Substitutions in a minibinder against a DUF2147 domain-containing protein

The starting design is a helical minibinder of 90 residues that sits with its second and third helices against a DUF2147 domain-containing protein from Acidobacteriaceae. None of these binders has been made or assayed; every structure and binding effect is a prediction.

Target sequence: MRCKSAVLLVGLMVCSTVLRAQKSTLLGDWREPTGSVLRIGYCGTEVCMKIISVSAHAPATVDIHNLNPGQRNRALCNLEIGSHFSLTDPTHASGGALYDPKSGRTYHGTMSVEGNDLKLRGYIGAPIFGKTETWHRVSEKIAVCASNGGR

Starting design: NEEELEALEKASVKLSQKLGRELAREVLKESKETQKKLHKAVKLTLIAIIKDLRKKAEKAGGLEKRKLENQIDQAKEFFIPFHIVIKAAN

The two are predicted to dock like this:
């Protein structure tokens, strides 16, 4: 009885700690090539990303290229641009949607982590038509967008 | 110089996008059945072109490799707006 109970408890503890300790390396803050910073986090059981710092070199602070004219005045700050990603393992996610404010278009997305680099791939139609960007992990504190949408 | 080369590469991408949209508009003049056949044919042709260009780029270096990689980008940038216009109409 004690052996069975001890093995079960140890097994449950190891399983729980392994699952929770193996949080995705995708999570955190990432700098994209033009200098903006994106935060990747959980949104329920999925992975999502939002803009937390807009590059000082950005041509605008609003979503001026949105294909819907009614949405062109929405702020880029705190805009969710990645959604519906499913983890396939702690370093990979697939099945996501990526909104690109530069074109106003939404692409199918996949992500993978290689050390401190995030390989973000967006495509339409088939993966072979996709393009890959490399984003770099941000470890230092940065000035972020105001957290309340209240202005 | 590097700035002029980048400008030419950007211009080639923009032309590819325009041509992709223009071909989609011509395809949309056909029956729905023909649109599906043409959409698939263009997709498969561009896949084959990109695979061939990748093989050539793997064996190339320097400026030749950069030219081949830009041709791959042109094929992708042609397909993307072509696909989007066709799907939006269907």

The binder gathers around a hydrophobic target loop carrying Ile124, Gly125, Ile128 and Phe129. From binder helix 2, Lys43, Leu46, Ile47, Ile50, Lys51 and Arg54 together cover target Ile128 and Phe129. From helix 3, Lys76, Phe79, His83 and Ile84 also reach the loop, while Glu77 forms a salt bridge with target Lys131. Target strands beside the loop present the positively charged Arg105 and Arg121.

Each step makes substitutions in the reference, the best design so far, and is compared with it. Substitutions are always in the binder and carry forward only when the variant becomes the new reference.

1. Asn70His+Lys76Asn changes helix 3. Asn70 has no lasting target contact, whereas Lys76 lies against target Phe129, hydrogen-bonds to the Gly130 backbone and sits near the like-charged Arg121. The variant is a poorer predicted binder. It cannot be placed reliably on the target, so contacts cannot show which substitution is responsible.

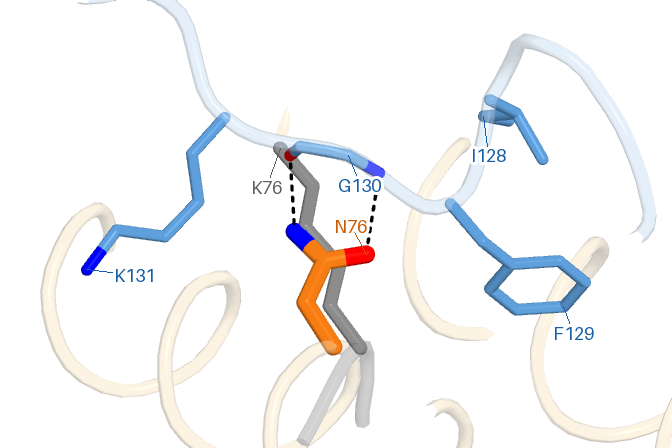
Lys76Asn beside target Ile128, Phe129, Gly130 and Lys131, with the old side chain gray, the new one orange and target residues blue. Only one of the repeated predictions is pictured each time, with dashes for its possible hydrogen bonds; the description keeps to bonds found in a majority of the models.

2. Leu46Met+Phe79Ile alters residues that meet target Phe129 from different helices, with Phe79 also touching target Gly125. Predicted affinity decreases. The binding arrangement is uncertain, but both replacements remain hydrophobic, which suggests that shape matters here too.

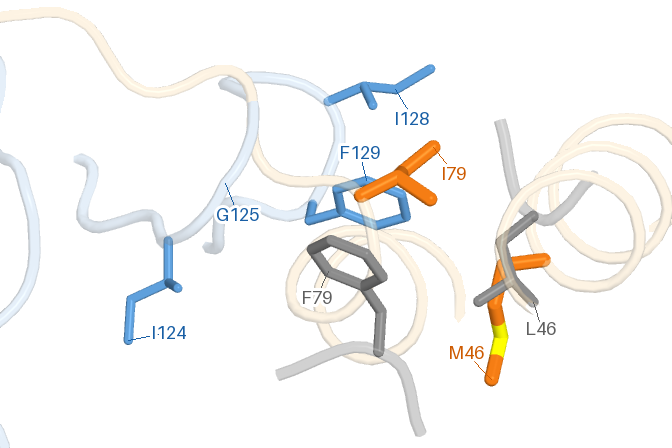
Leu46Met+Phe79Ile overlaid on the reference pose, with target Ile124, Gly125, Ile128 and Phe129.

3. Leu46Asn+Phe79Leu replaces the same neighbors of target Phe129 with a small polar amide and an aliphatic side chain. Predicted affinity is much lower, and no dependable pose emerges. Asparagine probably suits a hydrophobic contact poorly and is a weak helix former, although losing the aromatic ring may contribute.

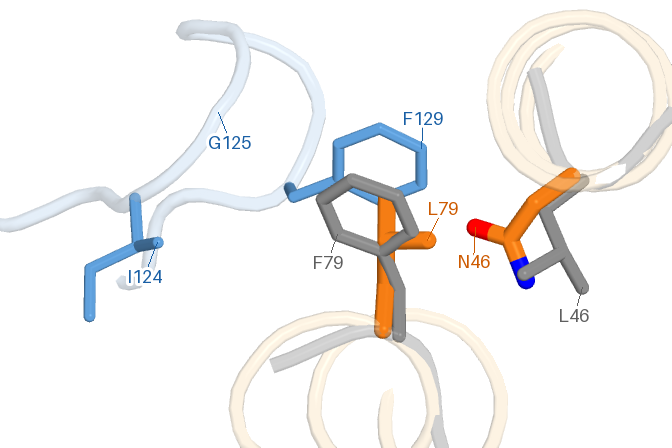
Leu46Asn+Phe79Leu overlaid on the reference pose, with target Ile124, Gly125 and Phe129.

4. Phe79His+His83Asn acts on successive turns of helix 3, where Phe79 touches target Gly125 and Phe129, and His83 rests against target Ile124 and Gly125. The pair is computed to be strongly unfavorable. The variant's placement is unresolved; plausibly, smaller and more polar side chains cover the loop less well.

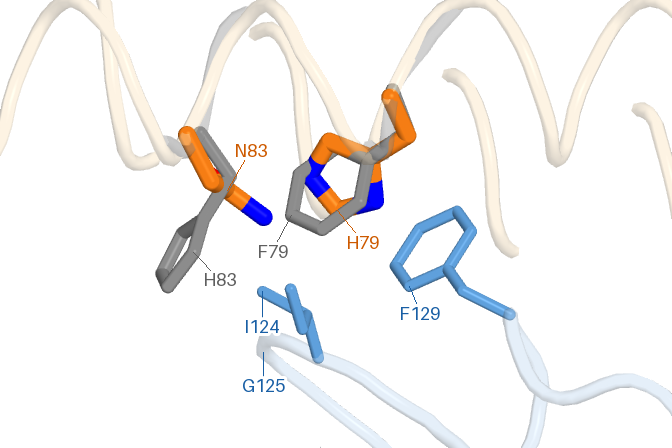
Phe79His+His83Asn overlaid on the reference pose, with target Ile124, Gly125 and Phe129.

5. Lys43Tyr+Lys76Phe puts aromatic rings in place of lysines that flank target Phe129, with Lys76 also bonding to the target's Gly130 backbone. Predicted affinity is lower. There is no trustworthy pose to inspect, but lysine's flexible hydrocarbon stem can itself make hydrophobic contact, and rigid rings may fit less easily.

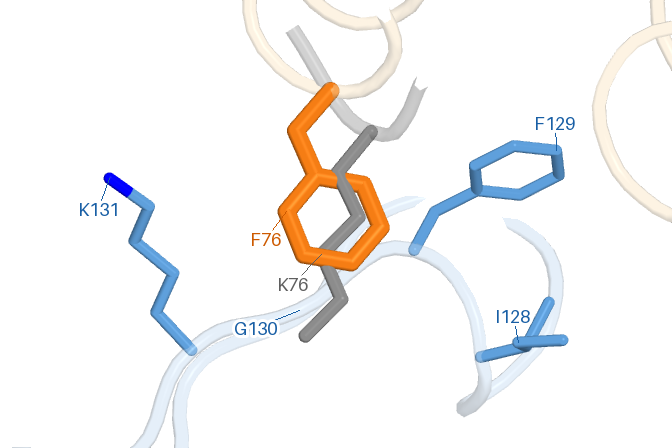
Lys76Phe beside target Ile128, Phe129, Gly130 and Lys131.

6. Lys43Arg+Ile47Val+Lys76Gln changes those same lysines along with Ile47, which contacts target Ile128 and Phe129 from helix 2. The result is a poorer predicted binder with an uncertain position on the target. The shorter valine could leave a gap, but its effect is not isolated.

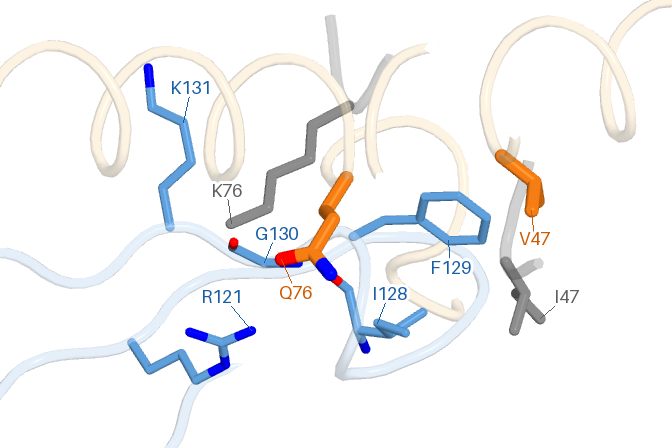
Ile47Val+Lys76Gln overlaid on the reference pose, with target Arg121, Ile128, Phe129, Gly130 and Lys131.

7. Lys76Met+Phe79His replaces helix 3 residues that both touch target Phe129 and also reach target Gly130 and Gly125, respectively. The combination is computed to be unfavorable, and its contacts cannot be assigned reliably. As in step 4, histidine may be too polar to stand in for phenylalanine.

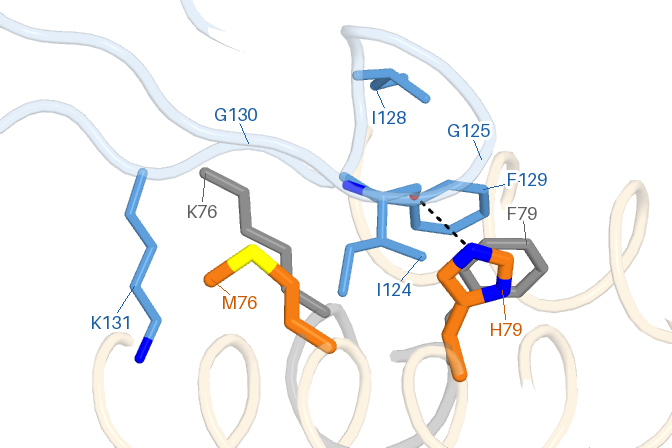
Lys76Met+Phe79His with target Ile124, Gly125 and Ile128 through Lys131.

8. Ile50Met+Lys51Tyr falls in helix 2, where both original residues lean on target Ile128 and Ile50 also meets target Phe129. Predicted affinity decreases. With no well-defined complex, one can only suggest that unbranched methionine or bulky tyrosine upsets the fit around the loop.

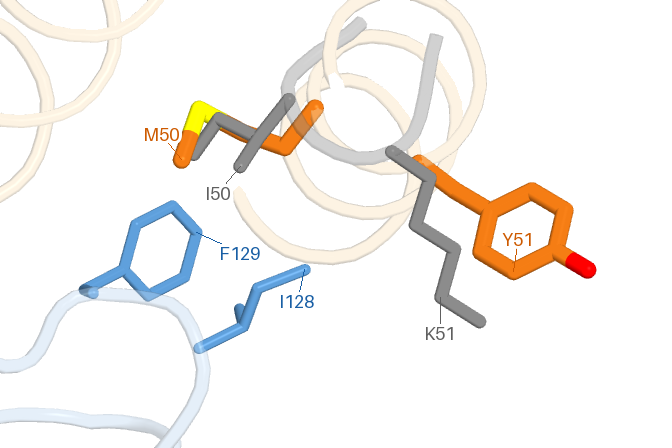
Ile50Met+Lys51Tyr beside target Ile128 and Phe129.

9. Lys76Val+Ile84Glu replaces the lysine bonded to target Gly130 and an isoleucine that touches target Arg105 and Ile124. Predicted affinity is about unchanged, and the reference stays. Val76 contacts target Phe129 and Gly130 without the hydrogen bond or the like charge near Arg121. Glu84 forms a salt bridge with target Arg105, and binder Ile80 now meets that arginine and target Ile124. Gains and losses may roughly cancel.

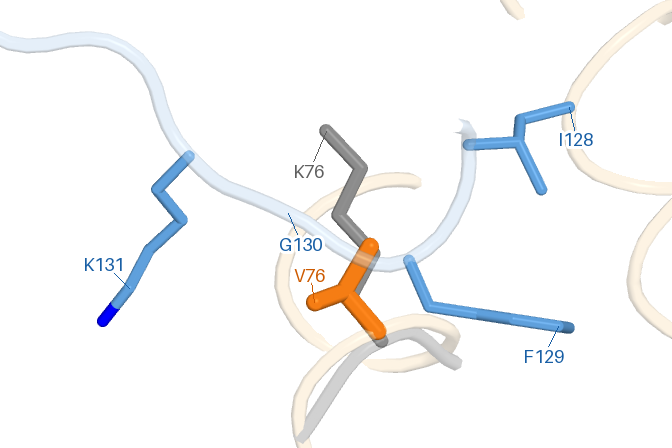
Lys76Val beside target Ile128, Phe129, Gly130 and Lys131.

10. Leu46Asn+Ile84Leu changes a helix 2 contact with target Phe129 and a helix 3 contact with target Arg105 and Ile124. This is a much poorer predicted binder, with no reliable placement. Leu46Asn also appears in the large loss of step 3, which casts suspicion on it, though it is never tried alone.

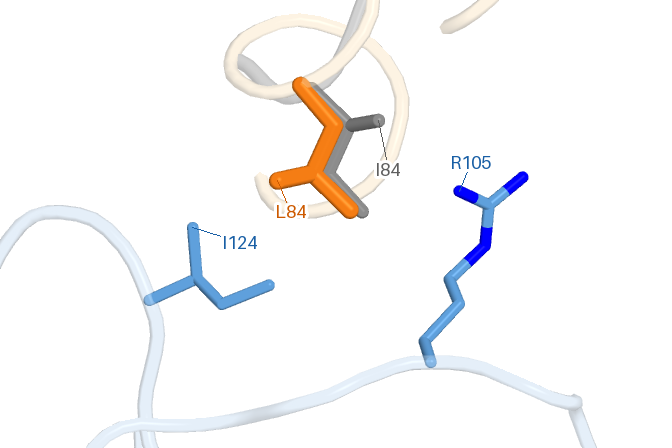
Ile84Leu overlaid on the reference pose, with target Arg105 and Ile124.

11. Ser16Ala+Pro81Asp alters residues in helices 1 and 3, neither in steady contact with the target. Predicted affinity increases greatly, and the variant becomes the reference. Ala16 remains out of contact, but Asp81 forms a salt bridge with target Arg105. Binder Glu77 now pairs with that arginine too, and binder Ile80 settles against target Arg105 and Ile124. Charge complementarity is a likely reason. Removing proline, which interrupts helical hydrogen bonding, and adding helix-favoring alanine may also help; these effects cannot be separated.

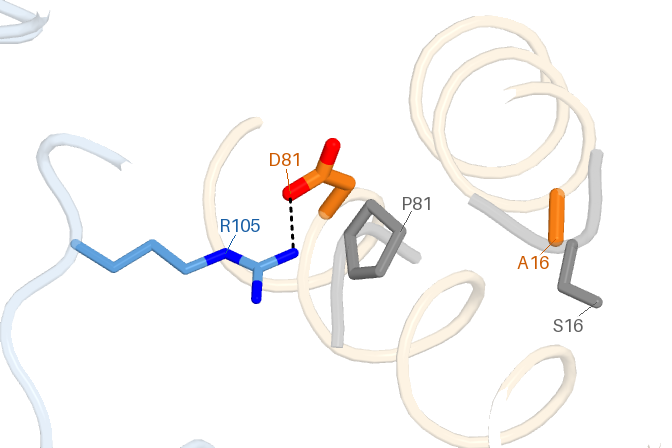
Ser16Ala+Pro81Asp shown with target Arg105.

12. Lys10Glu+Lys67Leu replaces lysines in helices 1 and 3 that have no persistent target partner. The pair is computed to be unfavorable. Neither new residue engages the target, yet binder Arg54 loses its packing against target Ile128. The effect is presumably indirect, and the contacts do not show how it arises.

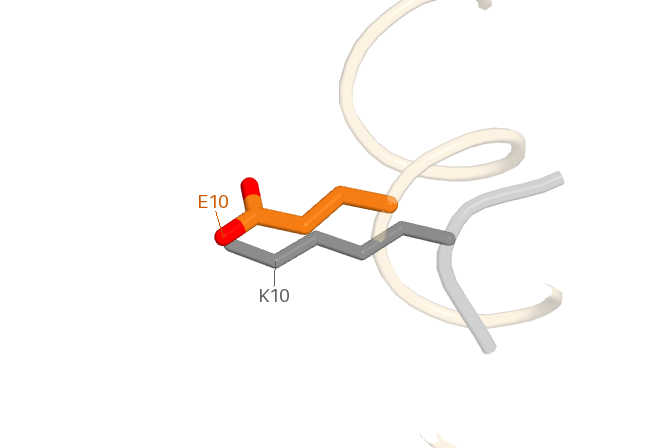
Lys10Glu, with no target residue near enough to be drawn.

13. Gln17Phe+Arg54Leu+Phe79Trp spans all three helices. In the reference, Gln17 grazes target Arg105, Arg54 lies against target Ile128, and Phe79 meets target Phe129. Predicted affinity decreases sharply. Phe17 still only brushes the arginine, and Leu54 has no stable contact. Trp79 touches target Gly125 and Phe129 and hydrogen-bonds to the Ile124 backbone, while binder Lys76 reaches target Lys131. These additions may fail to offset the loss at position 54 or the cost of fitting a larger ring.

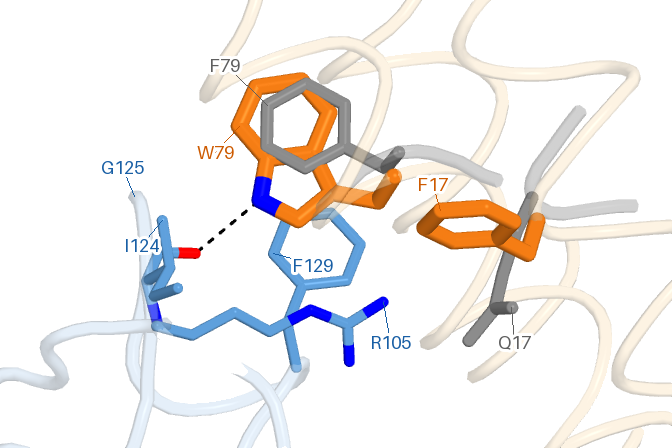
Gln17Phe+Phe79Trp with target Arg105, Ile124, Gly125 and Phe129.

14. Arg54Met+His83Arg replaces the arginine against target Ile128 and the histidine against target Ile124 and Gly125. The variant is a far poorer predicted binder. Arg83 keeps the histidine's partners, but Met54 falls out of contact. Together with step 13, this suggests that arginine's long reach matters at position 54, although both steps include other substitutions.

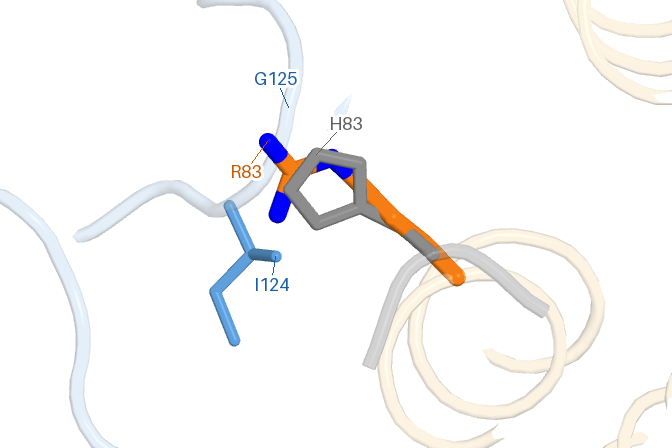
His83Arg beside target Ile124 and Gly125.

15. Glu6Lys+Lys10Glu+Lys76Asn swaps charges at helix 1 positions outside the interface and replaces Lys76, whose contact in this reference is its hydrogen bond to the target's Gly130 backbone. Predicted affinity is higher, and all three substitutions enter the reference. Asn76 keeps that bond and nestles against target Phe129 and Gly130, while binder Ile80 gains contact with Phe129. A short, neutral amide may fit closely here. However, Lys76Asn belongs to an unfavorable pair in step 1, as does Lys10Glu in step 12, so any benefit may depend on the surrounding sequence.

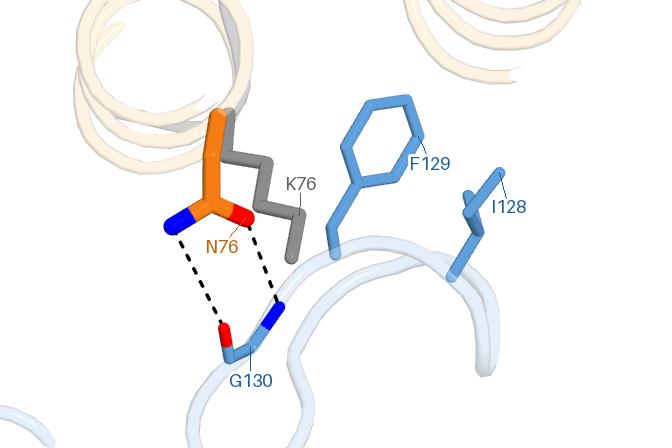
Lys76Asn beside target Ile128, Phe129 and Gly130.

16. Lys43Arg+Ile80Phe+Asp81Glu enlarges interface residues: Lys43 touches target Phe129, Ile80 meets target Arg105, Ile124 and Phe129, and Asp81 pairs with that arginine. The set is computed to be strongly unfavorable. All keep their partners, and Phe80 adds target Tyr107 and Gly130, but binder Arg54 trades its packing against target Ile128 for a hydrogen bond to that residue's backbone. The extra bulk may shift the helices out of their close fit.

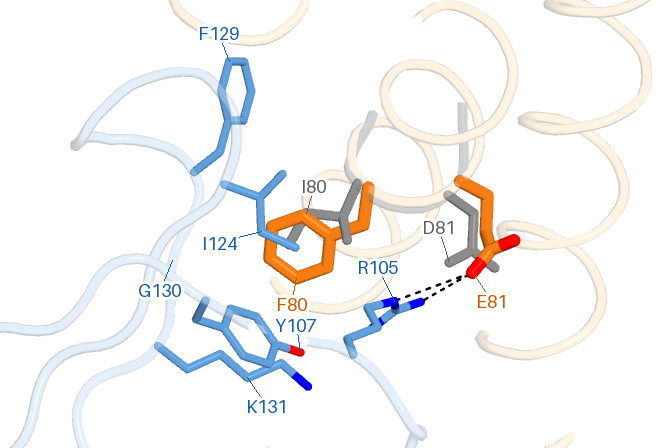
Ile80Phe+Asp81Glu with target Arg105, Tyr107, Ile124 and Phe129 through Lys131.

17. Leu46Met+Ile50Leu+Glu77Arg changes Leu46, against target Phe129; Ile50, against target Ile128 and Phe129; and Glu77, salt-bridged to target Arg105. Predicted affinity is far lower, and the binding geometry is unresolved. Reversing the charge could repel the target arginine, while the hydrophobic replacements may loosen the fit on the loop.

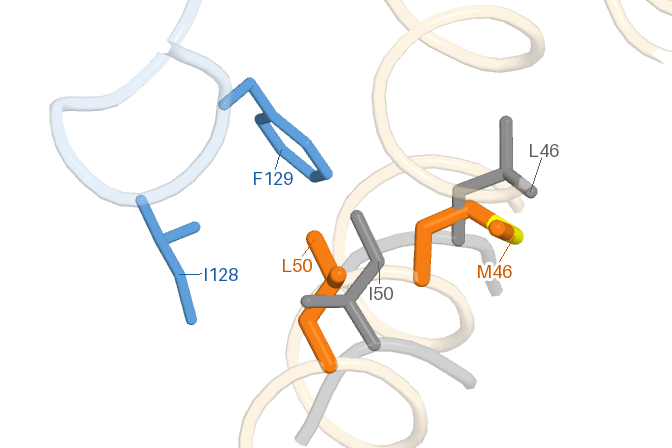
Leu46Met+Ile50Leu beside target Ile128 and Phe129.

18. Ile47Met+Lys51Leu+Glu77Tyr replaces Ile47, which touches target Ile128 and Phe129; Lys51, which touches target Ile128; and the glutamate paired with target Arg105. Predicted affinity decreases greatly. Met47 and Leu51 retain their partners, but Tyr77 only skims target Lys131, and its salt bridge is gone. Binder Ile80 also loses target Arg105, though binder Ile84 regains target Ile124. Weaker engagement of the arginine is a likely cause, consistent with step 17.

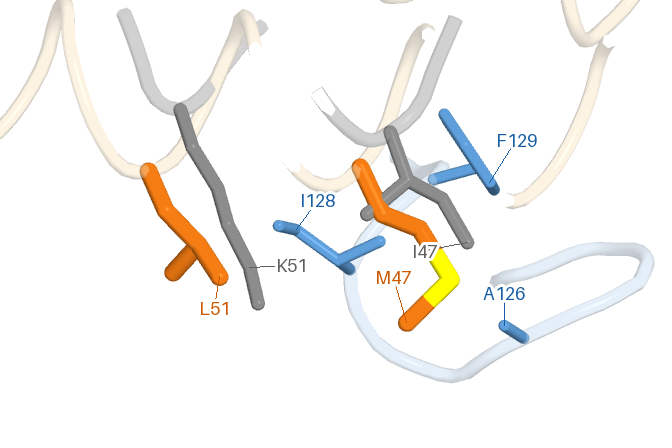
Ile47Met+Lys51Leu beside target Ala126, Ile128 and Phe129.

The best design overall comes from step 15 and carries Glu6Lys+Lys10Glu+Ser16Ala+Lys76Asn+Pro81Asp. It is a much better predicted binder than the starting design, and its interface is modelled with confidence.

Final design: NEEELKALEEASVKLAQKLGRELAREVLKESKETQKKLHKAVKLTLIAIIKDLRKKAEKAGGLEKRKLENQIDQANEFFIDFHIVIKAAN

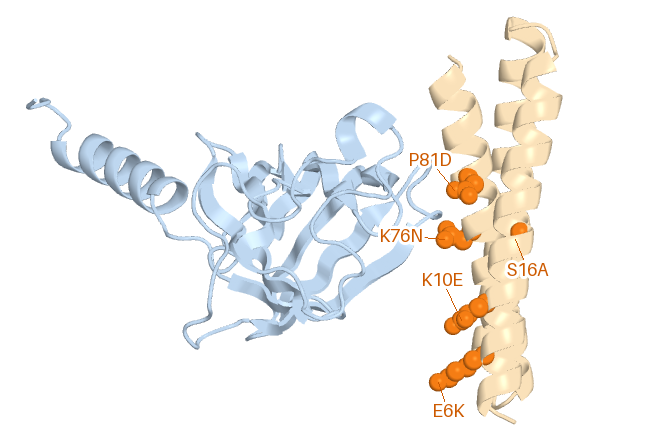
The whole final complex, with the target pale blue, the binder pale orange and side chains that differ from the start as orange spheres.

The predictions favor a binder that fits closely around the target's hydrophobic loop. Binder Leu46, Ile47, Ile50 and Phe79 supply aliphatic and aromatic surfaces around target Ile128 and Phe129, bordered by the long side chains of Lys43, Lys51 and Arg54. Arg54 appears worth keeping despite the nearby positive charge of target Arg121. Binder His83 covers target Ile124 and Gly125, and in the final sequence a compact asparagine at position 76 combines packing with a hydrogen bond to the target's Gly130 backbone.

Beside the loop, the predictions favor acidic partners for target Arg105: binder Glu77 and Asp81, supported by the isoleucines at 80 and 84, with no proline at 81.

The changes to avoid, judged from substitutions made in combination, are polar residues at binder positions 46 and 79, hydrophobic replacements for Arg54, loss of the acid at 77 and extra bulk at 79 to 81. Even conservative hydrophobic swaps around the loop accompany lower predicted affinity, so matching shape and charge appears to matter more than adding contacts.